User: The target is a DUF2922 domain-containing protein from Lactobacillales, possibly just one domain. Its site mixes hydrophobic helix faces, exposed loop backbone and acidic side chains. How can an antibody Fv satisfy all three?

Target: MKLTNNQIFAVNGVLSELVNEKLTGSFKFKLFKTKAELERAIEIVQKALEGVVDEEEVTEIAEQTQDLNIELLTEAELEPLPLSMAQLVLLQAIIKEGDK

Starting Fv: VH: QVQLQQSDAELVKPGASVKISCKASGYSSPFYAVHWAKQKPEQGLEWIGYIFPVNDGAKYNEKFKGKATLTADKSSSTAYMQLNSLTSEDSAVYFCKREGSSHWGQGTTLTVSS VL: DIQMTQSPASLSVSVGETVTITCRASENVGNKLAWYQQKQGKSPQLLVYAASNLADGVPSRFSGSGSGTQYSLKINSLQSEDFGSYYCQHRIGKSRTFGGGTRLEIK

Advisor: It has to bury the greasy surface while giving the polar groups partners. Every structure here is predicted, and every binding verdict is computed from those structures rather than measured. Numbering is sequential along each chain. Binder residues carry HC (heavy chain) or LC (light chain), and unmarked residues are the target's.

User: HC Tyr32 grazes Asn6, and HC Gly57 grazes Val52 and Val53. Which binds more strongly, the start or HC Y32T with G57T?

Advisor: The start, by prediction, so it remains the current lead. HC Thr57 packs against Val53, but HC Thr32 has no stable contact. Either change could be responsible.

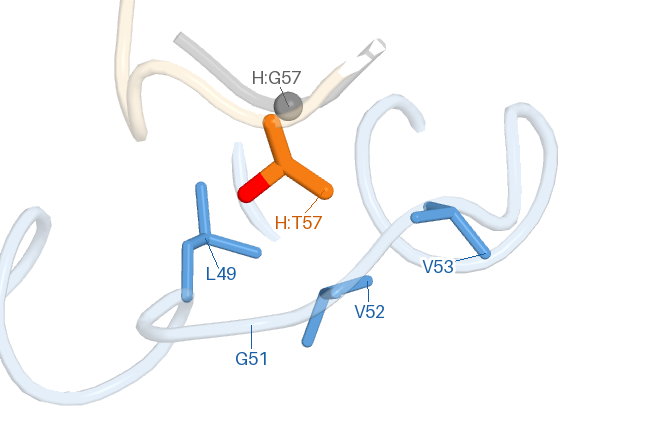
HC G57T near Val52 and Val53, with the old side chain gray, the new one orange and target residues blue. These views use one predicted model apiece and draw its polar contacts as dashes; some don't hold up in repeat predictions, and the text doesn't count them.

User: HC Glu99 lies against Glu55, and LC Lys94 against Val53. How would you categorise HC E99Q with LC K94N?

Advisor: Affinity-enhancing in the model, making this the current lead. HC Gln99 hydrogen-bonds to Glu55, while LC Asn94 only brushes Val53, Asp54 and Glu55. Replacing repulsion between acids with a hydrogen bond is the likely gain, though neither change is isolated.

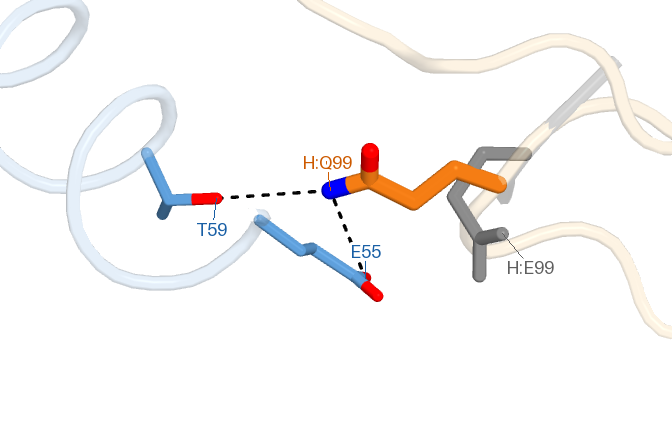
HC E99Q beside Glu55 and Thr59.

User: HC Ser28 has no stable contact, and HC Ala58 skims Val53. Is HC S28T with A58T stronger, weaker or unchanged?

Advisor: Essentially unchanged in predicted binding, so neither is kept. The threonines add no contact, and Glu55 simply trades its hydrogen bond from HC Gln99 to HC His35.

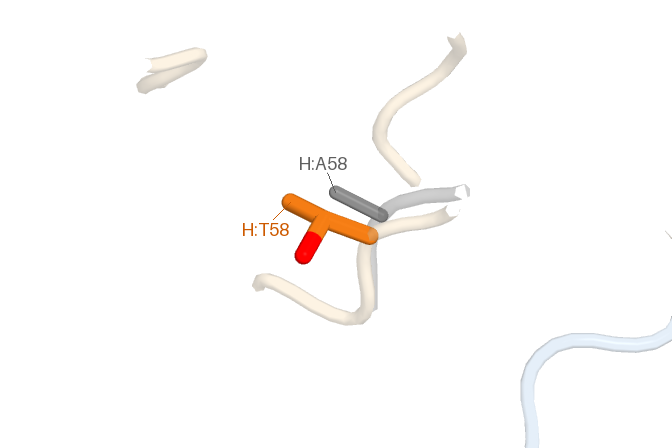
HC A58T, with no target residue close enough to draw.

User: HC Gly57 and HC Ala58 both skim Val53. Does HC G57Y with A58M bind better?

Advisor: No, predicted binding is far worse. HC Tyr57 packs on Val53, but hydrogen bonds from HC Asn55 to the Val52 backbone and HC Gln99 to Glu55 disappear. The added bulk may unseat the loop.

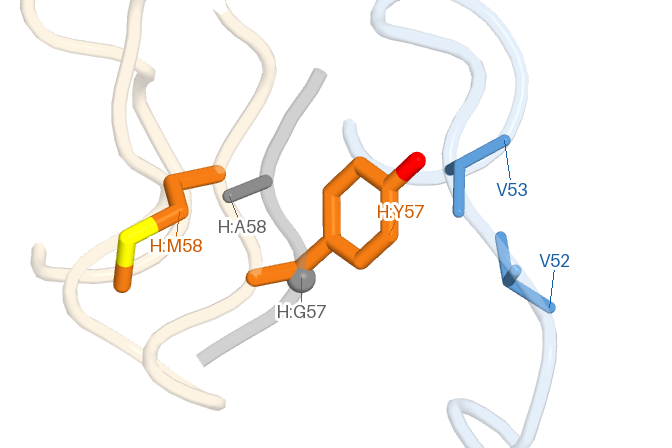
HC G57Y and A58M near Val52 and Val53.

User: HC Ala58 and LC Asn94 lightly touch the region around Val53. Does HC A58V with LC N94L enhance affinity?

Advisor: No, predicted affinity is greatly diminished. The mutant has no reliable docked arrangement, so contacts cannot explain why.

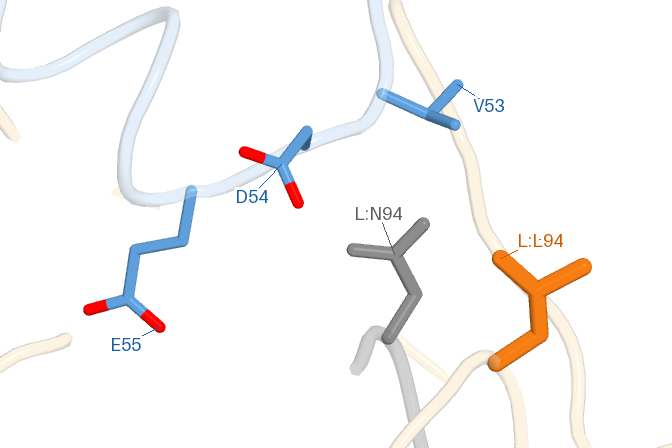
LC N94L overlaid on the earlier design's pose, near Val53, Asp54 and Glu55.

User: HC Phe31 nestles among Asn5, Asn6, Phe9, Val45, Leu49, Val58 and Ala62, and HC Tyr50 hydrogen-bonds to the Val53 backbone. Would HC F31W with Y50R help?

Advisor: No, it should severely hinder engagement, and the model finds no trustworthy placement. Tryptophan may overfill the pocket, but the arginine could also be at fault.

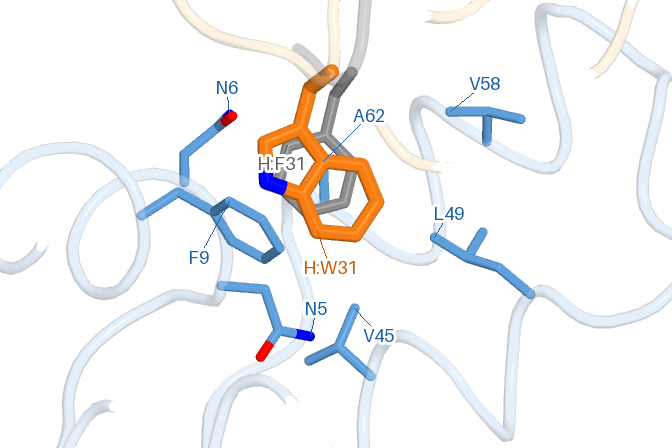
HC F31W among Phe9, Val45, Leu49 and Val58.

User: HC Asn55 touches Leu49 and hydrogen-bonds to the Leu49 and Val52 backbone, while HC Gln99 bonds to Glu55. How does HC N55F with Q99H rank?

Advisor: The current lead is predicted to bind far more strongly. HC His99 keeps the Glu55 bond, and HC Phe55 still touches Leu49, but its ring cannot make the backbone hydrogen bonds. That is the probable cost.

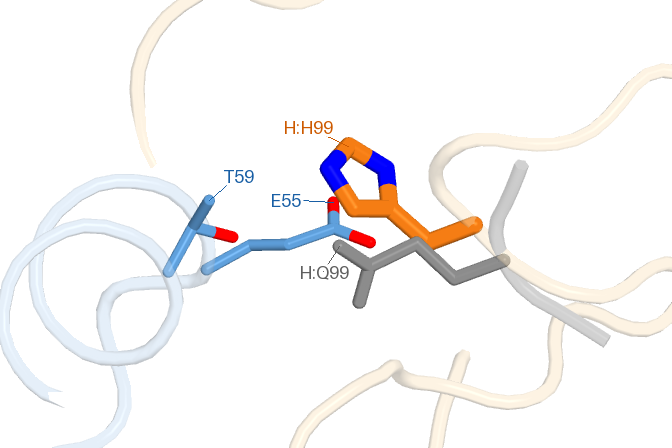
HC Q99H beside Glu55 and Thr59.

User: HC Tyr27 rests on Ala10 and Leu90, and HC Phe31 fills its pocket. What category fits HC Y27L with F31R?

Advisor: Strongly affinity-reducing by prediction, with no dependable pose. Burying a charge in a largely hydrophobic pocket is a plausible cause.

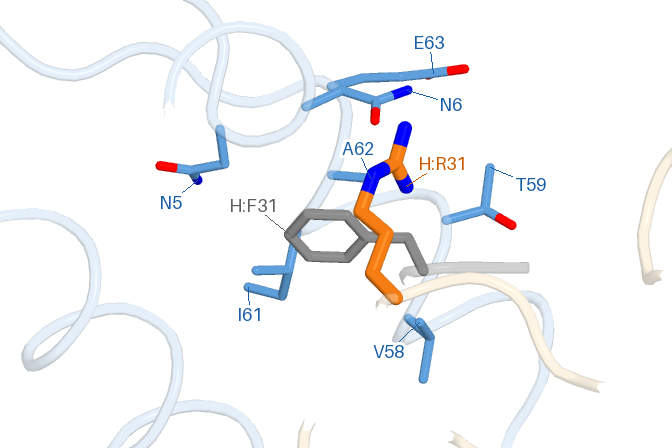
HC F31R overlaid on the earlier design's pose, near Asn5, Asn6, Val58 and Ala62.

User: With HC Phe31 in that pocket and HC Tyr32 grazing Asn6, where does HC F31H with Y32R fall?

Advisor: It is a much weaker predicted binder, and it docks differently. HC His31 meets Ile44, Ala48 and Gln66, while HC Arg32 bonds to the Ala48 and Glu50 backbone. A smaller, polar ring may fail to hold the original pocket.

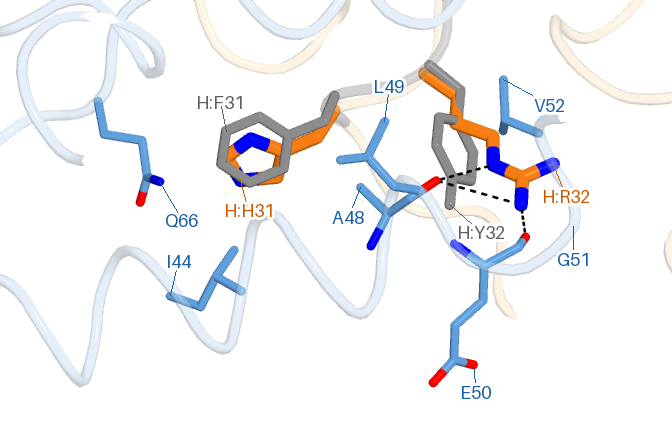
HC F31H and Y32R near Ile44, Ala48, Glu50 and Gln66, with the old binder overlaid on the new pose.

User: Does HC F31I with A58V bind better? It replaces the pocket ring and the alanine skimming Val53.

Advisor: No, computed binding drops sharply. HC Ile31 reaches only Leu49 and Ala62, and HC Val58 still just skims Val53. Hydrophobicity alone seems insufficient without the ring's shape and reach.

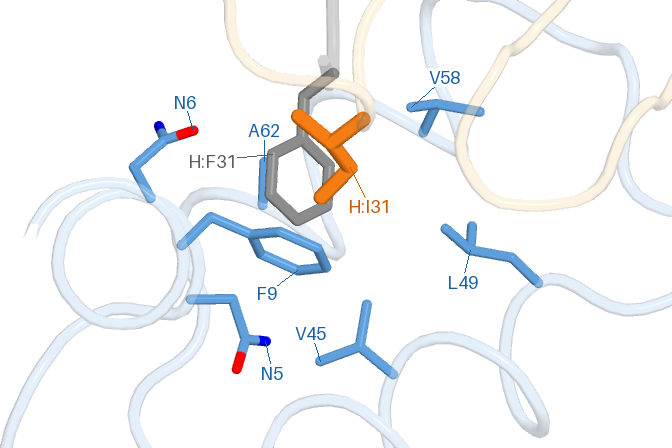
HC F31I among Phe9, Leu49, Val58 and Ala62.

User: HC Tyr27 covers Ala10 and Leu90, and HC Asn55 bonds to target backbone. Is affinity enhanced with HC Y27L and N55D?

Advisor: No, it is predicted to be far lower. HC Leu27 loses Ala10, and HC Asp55 loses both backbone bonds, probably because aspartate cannot donate to carbonyls. Both losses may count.

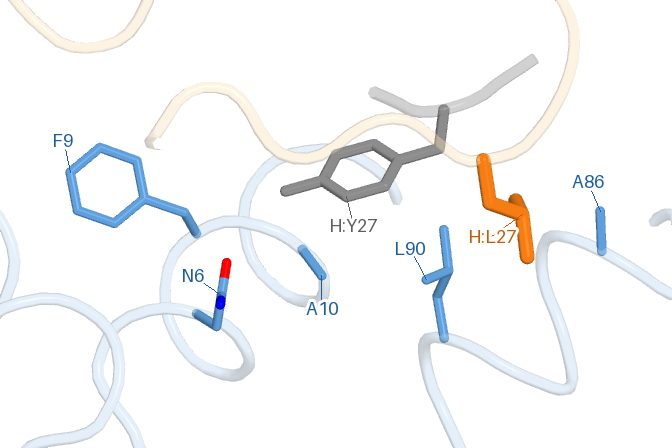
HC Y27L near Ala10 and Leu90.

User: Would HC Y27W with Y50E help, replacing the ring on Ala10 and Leu90 and the one bonded to the Val53 backbone?

Advisor: No, modelled engagement is about the same, and the current lead stays. HC Trp27 keeps both contacts. HC Glu50 puts like charge beside Glu55, but new bonds from HC Lys59 to the Val53 backbone and HC His35 to Glu55 may compensate.

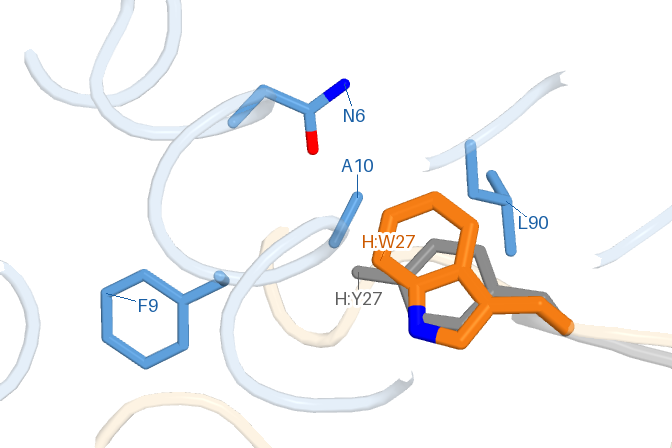
HC Y27W near Ala10 and Leu90.

User: LC Asn94 brushes Val53 through Glu55, and LC Arg96 forms a salt bridge with Glu55. Which is stronger, the current lead or LC N94F with R96N?

Advisor: The current lead, in the prediction. LC Phe94 packs on Val53, but LC Asn96 has no stable contact. LC Arg91 picks up Glu55, perhaps an incomplete substitute for the original bridge.

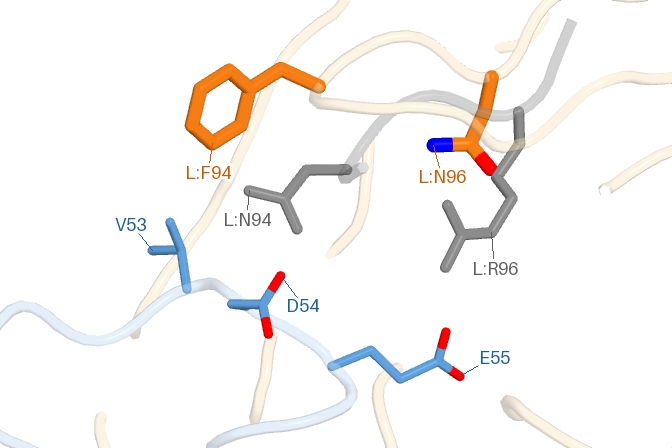
LC N94F and R96N beside Val53, Asp54 and Glu55.

User: HC Phe52 lies across Val53, Asp54, Glu55 and Val58, and HC Gly57 grazes Val52 and Val53. How do you categorise HC F52I with G57A?

Advisor: Predicted to be affinity-enhancing, so it becomes the current lead. HC Ile52 touches only Val58, and HC Ala57 packs on Val53. HC Tyr32 now bonds to Asn6, HC His35 replaces HC Gln99 in bonding to Glu55, and HC Ala33 also meets Glu55. Removing the ring may improve seating, though the credit cannot be divided.

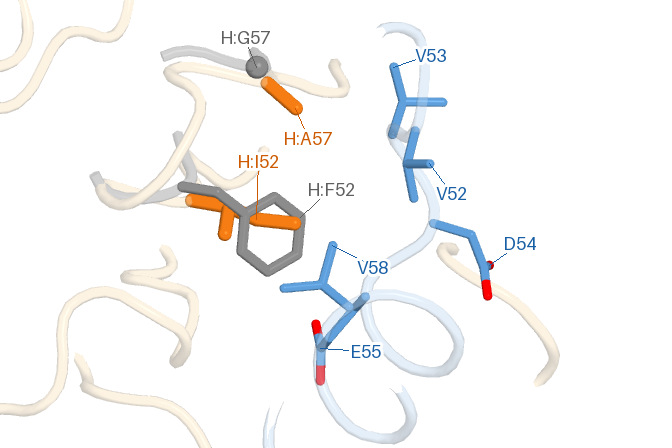
HC F52I and G57A near Val53, Glu55 and Val58.

User: HC Ala33 sits against Glu55, and HC Val54 against Phe9 and Leu49. Is HC A33R with V54W stronger, weaker or unchanged?

Advisor: Far weaker by prediction, with no credible pose. Both changes add bulk where small residues already touch the target, so crowding is plausible.

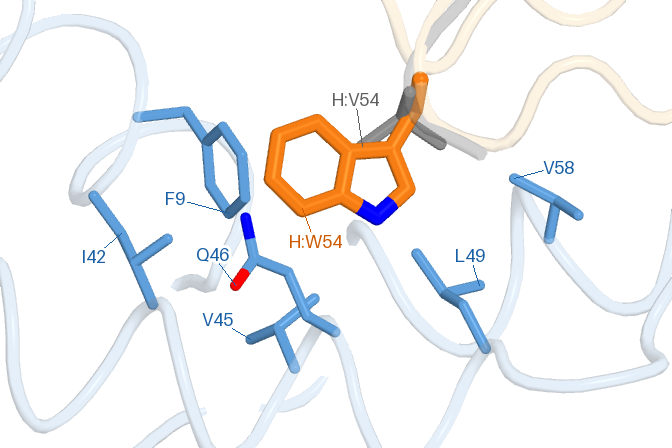
HC V54W overlaid on the earlier design's pose, near Phe9, Val45 and Leu49.

User: HC Tyr50 now bonds to the backbone at Val53 and Glu55, and HC Gln99 touches Glu55 and bonds to Thr59. Does HC Y50H with Q99W bind better?

Advisor: No, it is expected to bind worse. HC His50 hardly reaches Val53, and HC Trp99 packs on Glu55 and Thr59 without hydrogen bonding. The lost polar contacts probably matter.

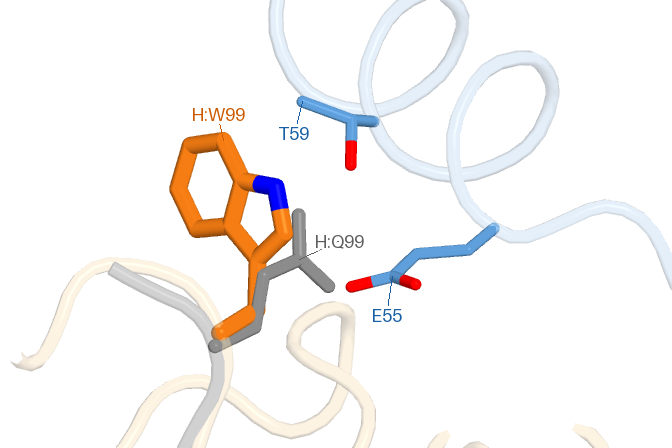
HC Q99W beside Glu55 and Thr59.

User: HC Tyr27 covers Ala10 and Leu90, and HC Tyr50 holds that backbone. Does HC Y27F with Y50W enhance affinity?

Advisor: No, predicted affinity falls steeply. HC Phe27 keeps its packing, whereas HC Trp50 touches Glu55 without the backbone bonds, and LC Asn94 loses Asp54. That points to HC position 50, without isolating it.

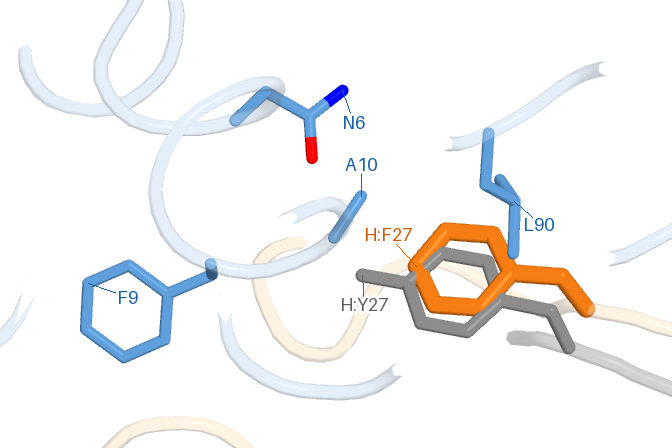
HC Y27F near Ala10 and Leu90.

User: Which design is best overall?

Advisor: The one carrying HC F52I, G57A and E99Q with LC K94N. Its interface is confidently modelled, and it is predicted to bind far better than the start.

Final Fv: VH: QVQLQQSDAELVKPGASVKISCKASGYSSPFYAVHWAKQKPEQGLEWIGYIIPVNDAAKYNEKFKGKATLTADKSSSTAYMQLNSLTSEDSAVYFCKRQGSSHWGQGTTLTVSS VL: DIQMTQSPASLSVSVGETVTITCRASENVGNKLAWYQQKQGKSPQLLVYAASNLADGVPSRFSGSGSGTQYSLKINSLQSEDFGSYYCQHRIGNSRTFGGGTRLEIK

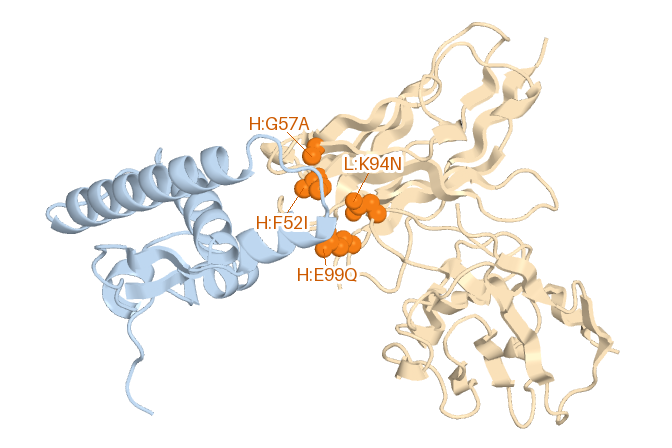
The final complex, with the target pale blue, the binder pale orange and side chains that differ from the start as orange spheres.

User: What does this target want from a binder?

Advisor: The predictions favor phenylalanine at HC 31 in the pocket around Phe9, Val45 and Val58, and an aromatic ring at HC 27 over Ala10 and Leu90. Along the target's loop, they favor HC Asn55 and HC Tyr50 hydrogen-bonding to backbone, with compact HC Ile52, HC Val54 and HC Ala57 nearby. For the acids, they favor LC Arg96 and HC His35 at Glu55, LC Lys32 at Glu56, and neutral glutamine at HC 99.

They disfavor replacing HC Phe31, losing HC Asn55's donor group, and adding bulk at HC 33, 54 or 57. An acid beside Glu55 looks risky, although one mutant tolerates it. Since the changes all come in pairs, each single-position preference remains an inference.